The surface that the binder covered on its target, an ABM domain-containing protein from Actinomycetes, ran from a helical stretch, across an acidic loop, to a set of strands bearing both hydrophobic and charged side chains. The binder was a nanobody, and residues are numbered here sequentially along each chain, not by an antibody scheme.

Target sequence: MTFAVVSVHSPRAEHRDAVLDSMQRYSGVARSQPGLVWTGVVDDAGGRFVGIAVWENEDAARRAAPALMAEVGDDPFTTWDEHPIDSLRGLLR

Starting nanobody: QVQLVESGGGLVQAGGSLRLSCAVSGRTFSVLTMGWFRQAPGKEREFVAGIILIGWYEYVADSAKGRFTISRDNAKNSVYLQMDSLKPEDTALYYCAATSDFRISLLTKPENYEYWGQGTQVTVSS

Co-folded model of the target and the binder:
């Protein structure tokens, strides 16, 4: 079963470009990982960004995590975002 | 708000095992970074193990590497510290801590944790 990872960012206005850059770097690394089906960033026009990554299975997502964390795991989202990120992950039905 | 409740401490003989639990109340469990810290009398609070739940990232301090394992149970909103091959120097008050900041470089630093449990005592006798 395919597995989805969804993250919602609420960037402060002065940090919008930094948050988007981080999410695009995440997507770039994800595209190089075995088992990625699709990834993208949704701009909701209301100032939020929603990152979506779809994997062939949960194990593929878990195996990709070290490379993803190496790329963005030290980005200061608590400074950049107005609220803590929200995340949903699970089987895609 | 996040509330943390530790359990599983107690008295154990050297070489024995204990499993500490940290139950997290709230809807934010999956996006938290969780840490286990310990403090022996007269010593500074010391990082033991941590888990960045959103990133599937786990790290154990060198003093506990190979003996302690951190794990998660998403259904129970809980994080566990399995402590094997316990030594008298592991005697301390063990704290569970949580933060919404998932930066790896901050994982081991107690000043970056927002929420703290009351602590559970682990005593290892020789």
């Amino acid at each position: 079963m395919t597995f989805a990872v969804v993250s919602v960012h609420s960037p402060r206005a002065e940090h919008r470009d930094a948050v988007l850059d981080s999410m695009q770097r995440y997507s770039g690394v994800a595209r190089s990982q075995p088992g990625l089906v699709w990834t993208g960033v949704v701009d909701d026009a209301g100032g939020r960004f929603v990152g979506i990554a779809v994997w062939e299975n949960e194990d593929a997502a878990r195996r990709a995590a070290p490379a993803l964390m190496a790329e963005v795991g030290d980005d200061p989202f608590t400074t950049w975002d107005e609220h803590p990120i929200d995340s949903l992950r699970g089987l895609l039905r | 708000q996040v509330q943390l409740v530790e359990s599983g401490g107690g008295l154990v003989q050297a070489g024995g095992s204990l499993r500490l639990s940290c139950a997290v109340s709230g809807r934010t469990f999956s996006v938290l970074t969780m840490g286990w810290f310990r403090q022996a009398p007269g010593k500074e609070r010391e990082f033991v193990a941590g888990i960045i739940l959103i990133g599937w990232y786990e790290y154990v301090a060198d003093s506990a590497k190979g003996r302690f394992t951190i794990s998660r149970d998403n259904a129970k909103n809980s994080v566990y510290l399995q402590m094997d091959s316990l030594k008298p120097e592991d005697t301390a008050l063990y704290y569970c801590a949580a933060t919404s900041d998932f930066r790896i470089s901050l994982l081991t630093k107690p000043e970056n944790y927002e929420y703290w449990g009351q602590g559970t005592q682990v005593t290892v006798s020789s």

All structures and changes in binding described here were computed by a predictive model, and none was measured at the bench.

In the starting design, the nanobody's CDR3 followed the target from Gly73 to Thr78 and reached across to Pro84 and Ile85. CDR2 spanned the target's helix around Met69 and its strand around Arg89, while Val31 of CDR1 rested on target Asp86 and Ser87. Each variant was made from the best design so far and compared with it.

The first variant changed isoleucine 104 to tyrosine in CDR3. The isoleucine lay against target Met69 and Gly73, and its backbone was hydrogen-bonded to Gly73 and Asp74. The variant ranked far lower than the starting design. The model could not place it reliably, so the idea that the larger ring fitted poorly beside the helix remained an inference.

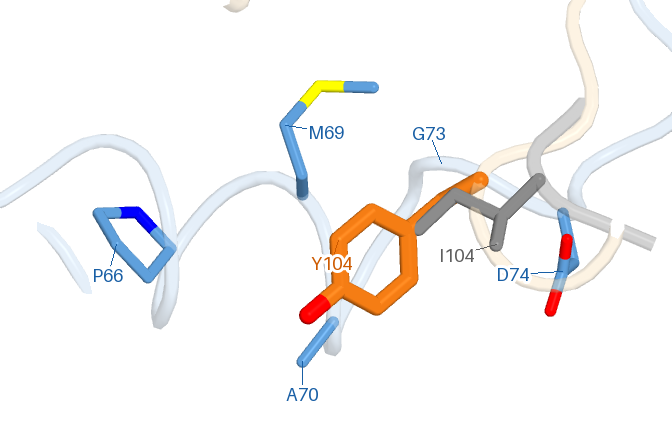
Binder isoleucine 104 (gray) to tyrosine (orange), with target Pro66, Met69, Ala70, Gly73 and Asp74 in blue. Here and below, any dashes link polar atoms that lie close in one sampled model; some don't hold up in repeat predictions, and the text doesn't count them.

Aspartate 101 to leucine replaced a CDR3 residue that touched target Thr78 and formed a hydrogen bond with it. By the model, this nanobody was much less likely to bind. No dependable complex emerged, but a leucine side chain cannot form hydrogen bonds, and losing the polar link was a plausible cause.

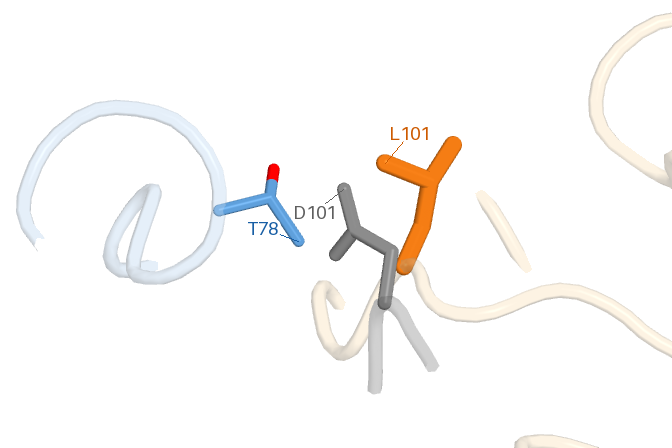
Binder aspartate 101 to leucine, beside target Thr78.

The binder's Arg103 stretched along target Asp74, Asp75 and Pro76 and was hydrogen-bonded to Thr78. Changing arginine 103 to glycine gave a variant that ranked far lower, with its position on the target uncertain. Glycine removed both the long side chain and the positive charge that faced the acidic loop, and it may also have loosened CDR3.

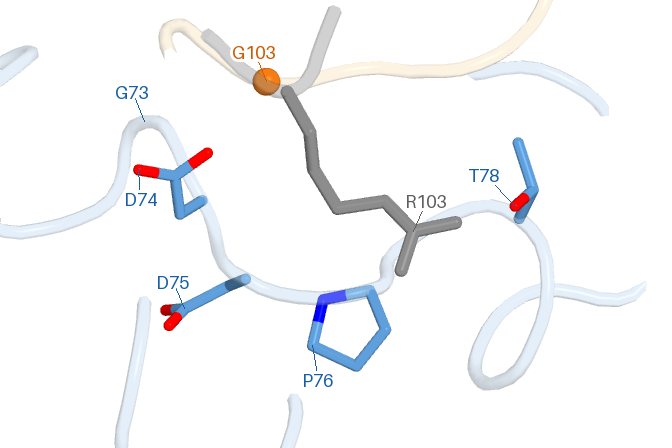
Binder arginine 103 to glycine, with target Asp74, Asp75, Pro76 and Thr78.

In CDR2, isoleucine 54 to leucine altered a residue that leaned on target Ile85 and made a backbone hydrogen bond to Arg89. Binding became much less likely, by the model, which settled on no clear arrangement. Because the two side chains are isomers, the result suggested that shape mattered beside this strand, beyond hydrophobicity alone.

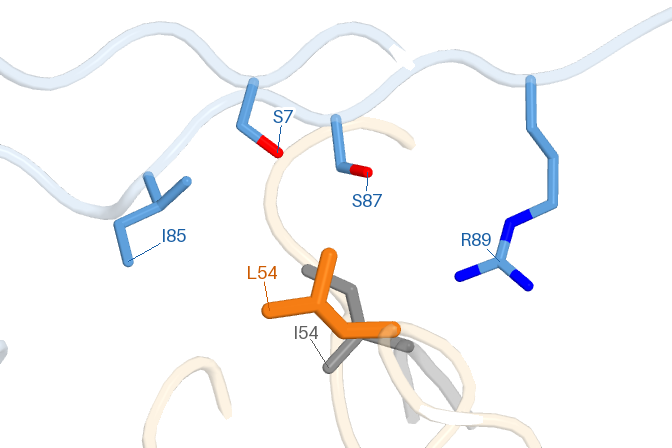
Binder isoleucine 54 to leucine, with target Ser7, Ile85, Ser87 and Arg89.

Arginine 103 to lysine exchanged one positive side chain for another where the binder met target Asp74 through Pro76 and Thr78. This variant ranked far lower and yielded no trustworthy structure. Charge alone seemed insufficient in this setting, perhaps because lysine lacks arginine's flat, broad hydrogen-bonding group.

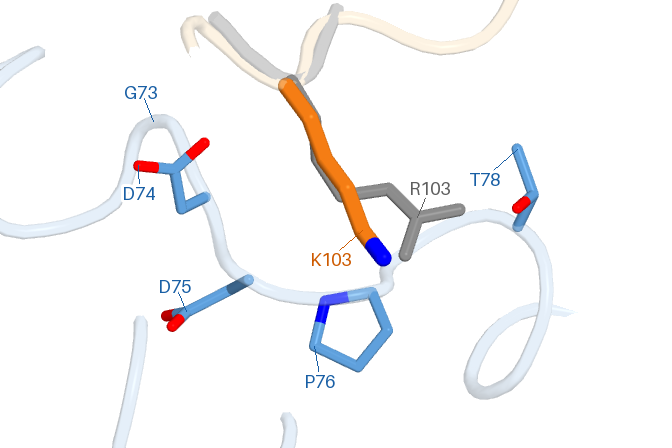
Binder arginine 103 to lysine, with target Asp74, Asp75, Pro76 and Thr78.

The next variant combined phenylalanine 102 to tyrosine with arginine 103 to lysine. The phenylalanine had rested on target Phe77 and Ile85, and the arginine on the acidic loop. The pair ranked about level with the starting design and was not kept. Binder Tyr102 touched target Thr78 and Ile85 and was hydrogen-bonded to the Ile85 backbone, while Lys103 stayed against target Asp74 and Pro76. Binder residues 101 and 103 both let go of target Thr78, and Trp56 left target Ala65. Since lysine alone had been so costly, the tyrosine appeared to compensate, possibly through its new hydrogen bond.

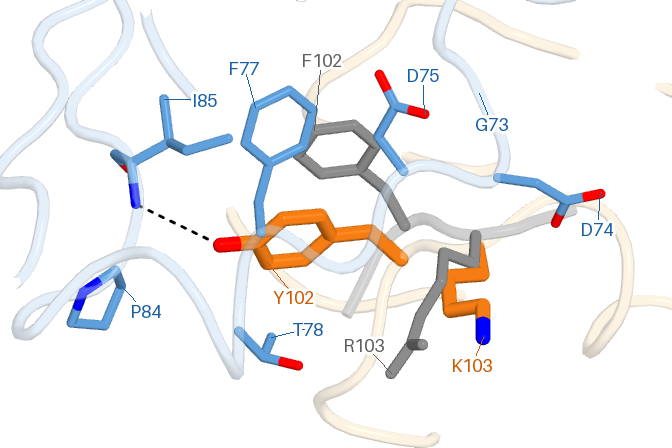
Binder phenylalanine 102 to tyrosine and arginine 103 to lysine, with target Asp74, Phe77, Thr78 and Ile85.

Tryptophan 56 to aspartate replaced a CDR2 ring that lay among target Phe3, Arg62, Ala65 and Arg89. The variant ranked lower. Its aspartate formed a salt bridge with target Arg89, but the ring's other contacts were gone, as was the hydrogen bond from binder Arg103 to target Thr78. An ion pair apparently did not repay the loss of so broad a contact surface.

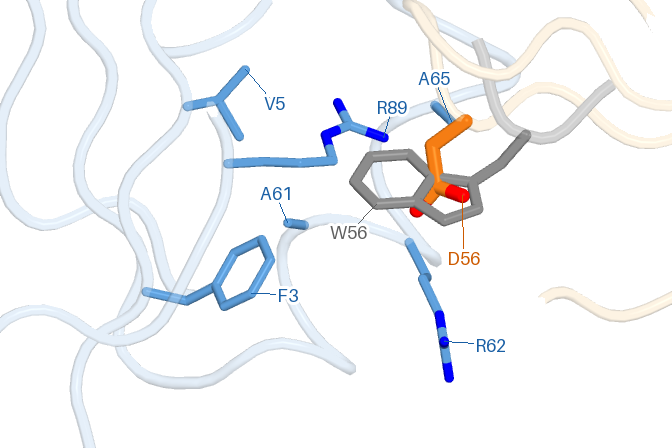
Binder tryptophan 56 to aspartate, with target Phe3, Arg62, Ala65 and Arg89.

Isoleucine 54 to phenylalanine put an aromatic ring at the binder position next to target Ile85. The model judged this variant less likely to bind. The ring reached target Ser7, Ile85 and Ser87, and the backbone hydrogen bond to Arg89 survived, so the contacts alone did not explain the decline.

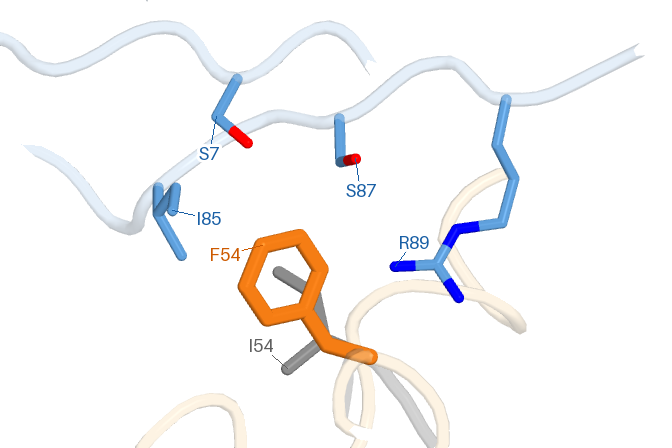
Binder isoleucine 54 to phenylalanine, with target Ser7, Ile85, Ser87 and Arg89.

Leucine 32 to aspartate and isoleucine 54 to serine were made together. The leucine, in CDR1, had no lasting contact with the target, whereas the isoleucine met target Ile85. The variant ranked far lower and could not be placed with confidence. Lost hydrophobic contact at position 54 or a disruptive charge in CDR1 could each have been responsible.

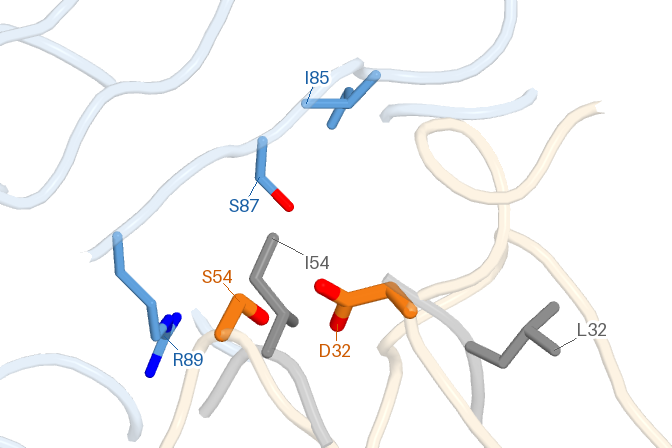
Binder leucine 32 to aspartate and isoleucine 54 to serine, with target Ile85, Ser87 and Arg89.

Tryptophan 56 to glutamate brought a longer acid to the binder site bordered by target Phe3, Arg62, Ala65 and Arg89. By the model, it was much less likely to bind, and no reliable contacts could be read. Both acids had now fallen short, suggesting that the target's arginines served this position better as surfaces for a ring than as charge partners.

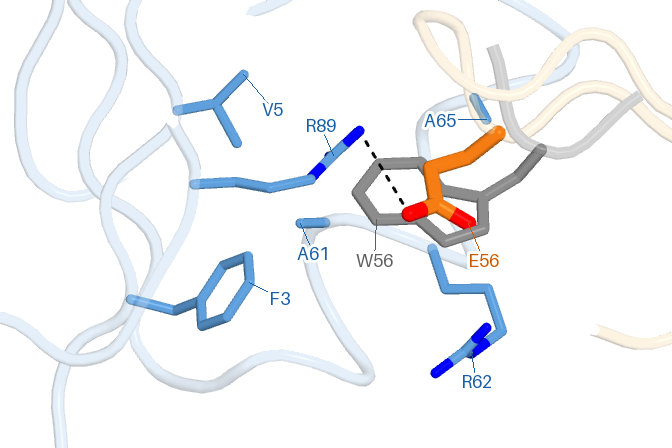
Binder tryptophan 56 to glutamate, with target Phe3, Arg62, Ala65 and Arg89.

Phenylalanine 102 to asparagine placed a small polar side chain where the binder's ring had met target Phe77 and Ile85. The variant ranked higher and became the best design so far, so Asn102 was carried forward. The asparagine only grazed target Gly73, and the contacts offered no explanation for the gain. An effect on the conformation of CDR3 was one possibility.

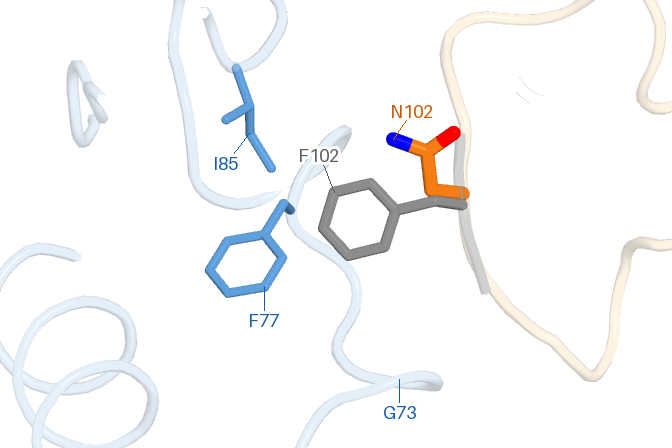
Binder phenylalanine 102 to asparagine, with target Gly73, Phe77 and Ile85.

On this new background, isoleucine 104 to tyrosine again replaced the binder residue seated on target Met69 and Gly73. It ranked far lower. The tyrosine preserved those contacts and the backbone hydrogen bonds, but CDR2 sat differently: binder Trp56 lost target Phe3, Ala61 and Ala65, binder Tyr57 met target Pro66, and binder Glu58 formed a salt bridge with target Arg62. The cost may therefore have been paid at a distance, in the unseating of Trp56.

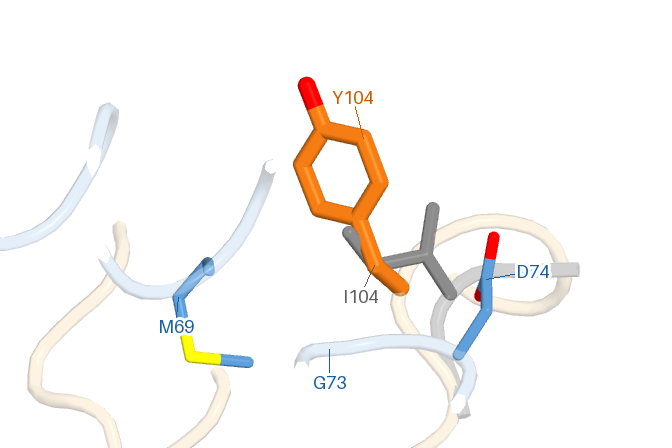
Binder isoleucine 104 to tyrosine, with target Met69, Gly73 and Asp74.

Aspartate 101 to glutamate was then paired with isoleucine 104 to tyrosine, altering the binder's link to target Thr78 along with its contact on Met69 and Gly73. The model found binding much less likely and gave no dependable placement. The tyrosine alone could have accounted for this, leaving the effect of the longer acid unknown.

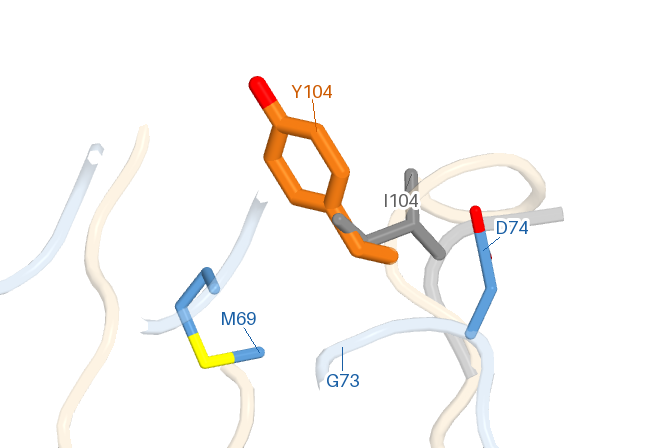
Binder isoleucine 104 to tyrosine in the Glu101 variant, with target Met69, Gly73 and Asp74.

Another variant joined threonine 33 to methionine with isoleucine 104 to tyrosine. The threonine, in CDR1, made no consistent target contact, while the isoleucine lay on target Met69 and Gly73. This combination ranked far below the best design so far, and its complex was poorly defined. Methionine evidently did not offset the tyrosine.

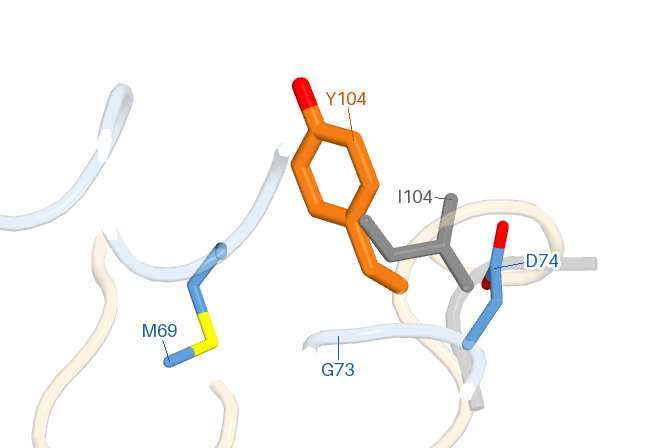
Binder isoleucine 104 to tyrosine in the Met33 variant, with target Met69, Gly73 and Asp74.

Glycine 55 to tryptophan was next combined with isoleucine 104 to tyrosine. The glycine, in CDR2, had only brushed target Ala65 and Met69, the latter also a partner of the isoleucine. By the model this variant was more likely to bind, and both substitutions were carried forward. Binder Trp55 reached target Tyr26, Met69, Val72, Phe77 and Ile85, while Tyr104 kept the isoleucine's contacts and added target Ala70.

The nanobody also shifted. Its Ile54 moved a backbone hydrogen bond from target Arg89 to Ser87, its Trp56 gained a hydrogen bond to that serine, and its Ile52 left target Met69. Since the tyrosine alone had ranked far lower, the tryptophan made the difference, probably by covering a hydrophobic patch that glycine could scarcely reach.

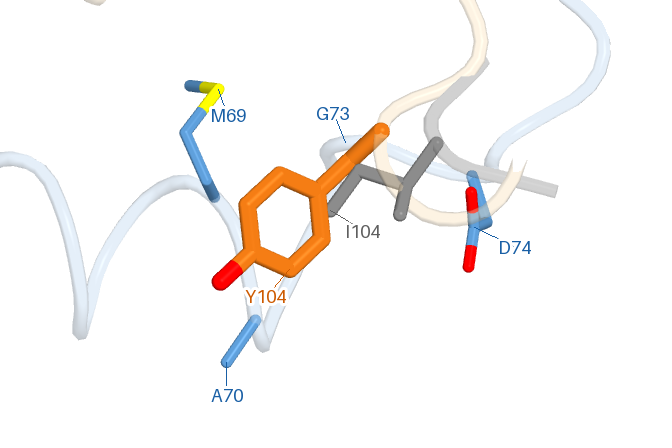
Binder isoleucine 104 to tyrosine in the Trp55 variant, with target Met69, Ala70, Gly73 and Asp74.

Leucine 53 to aspartate changed a CDR2 residue that made only glancing contact with target Ser87. The variant ranked far higher and became the best design so far. Binder Asp53 formed a salt bridge and a backbone hydrogen bond with target Arg89. The nanobody moved again, restoring the backbone bond from its Ile54 to Arg89 and bringing its Val31 onto target Asp86 and Ser87, although its Trp55 lost target Phe77. The likely reason for the gain was that a little-used position now paired with the arginine while binder Trp56 was retained.

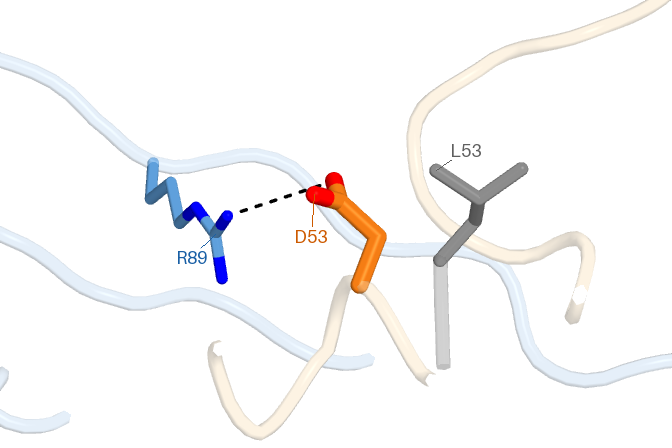
Binder leucine 53 to aspartate, beside target Arg89.

Tryptophan 55 to glycine took away the binder ring that by now lay against target Tyr26, Leu68, Met69, Val72 and Gly73. The resulting nanobody was much less likely to bind, by the model. Glycine held no steady contact, the binder changed position, and its Asp53 lost the backbone hydrogen bond to target Arg89. This single reversal supported the view that Trp55 anchored CDR2 on the helical surface and helped align its neighbors with the strand.

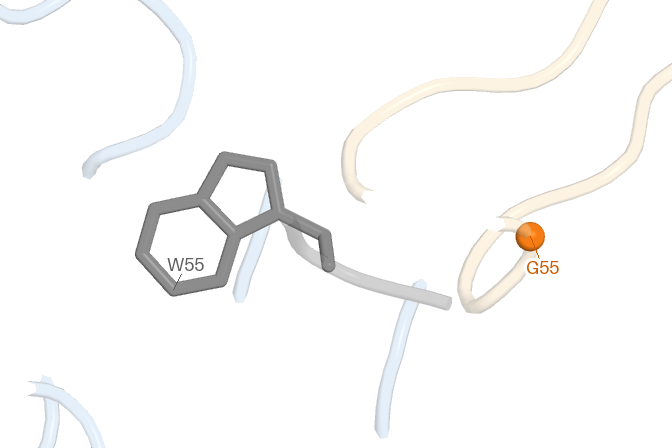
Binder tryptophan 55 to glycine, with the earlier binder laid onto the new pose and no target residue near enough to be drawn.

Phenylalanine 29 to alanine was made together with aspartate 53 to glutamate. The phenylalanine, in CDR1, had no persistent target contact, and the aspartate was paired with target Arg89. The ranking was essentially unchanged, and the variant was not adopted. Binder Glu53 kept the salt bridge and backbone hydrogen bond, Ala29 stayed off the interface, and Val31 lost its contact with target Asp86. Either acid seemed able to serve at position 53, though the two substitutions were not tested separately.

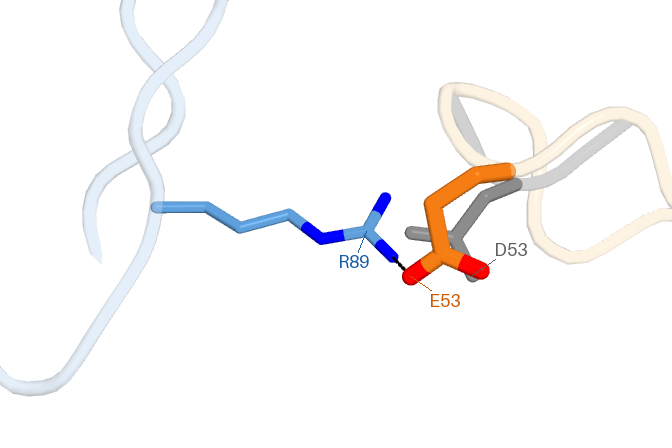
Binder aspartate 53 to glutamate, beside target Arg89.

The best design overall carried leucine 53 to aspartate, glycine 55 to tryptophan, phenylalanine 102 to asparagine and isoleucine 104 to tyrosine. It ranked far higher than the starting nanobody, and its interface was predicted with confidence.

Final nanobody: QVQLVESGGGLVQAGGSLRLSCAVSGRTFSVLTMGWFRQAPGKEREFVAGIIDIWWYEYVADSAKGRFTISRDNAKNSVYLQMDSLKPEDTALYYCAATSDNRYSLLTKPENYEYWGQGTQVTVSS

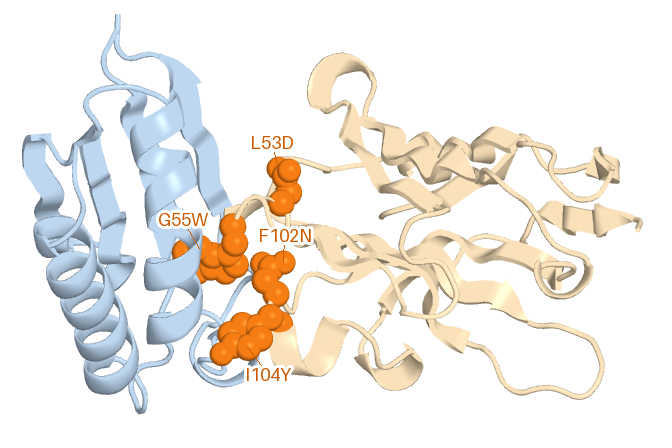
The whole final complex, with the target in pale blue, the binder in pale orange and the side chains that differ from the start as orange spheres.

The predictions favored a binder whose CDR2 engaged the helical surface and the strand together. That meant an acid at position 53 for target Arg89, isoleucine at 54, tryptophan at 55 for the hydrophobic patch around target Tyr26, Met69 and Val72, and tryptophan at 56 against target Phe3, Arg62 and Arg89. Leucine or phenylalanine at 54, glycine at 55 and acids at 56 were disfavored. A salt bridge to the same arginine thus accompanied a gain where it replaced a marginal contact and a loss where it replaced a well-seated ring.

Along the target's acidic loop, the predictions favored keeping binder Asp101 and Arg103 hydrogen-bonded to target Thr78, with the backbone at 104 and Ser105 bonded to target Asp74. Leucine at 101 and glycine at 103 were choices to avoid, and asparagine was preferred to phenalylanine at 102. Other choices depended on their company: lysine at 103 was tolerated only with tyrosine at 102, and tyrosine at 104 only with tryptophan at 55, without ever being shown to improve on isoleucine.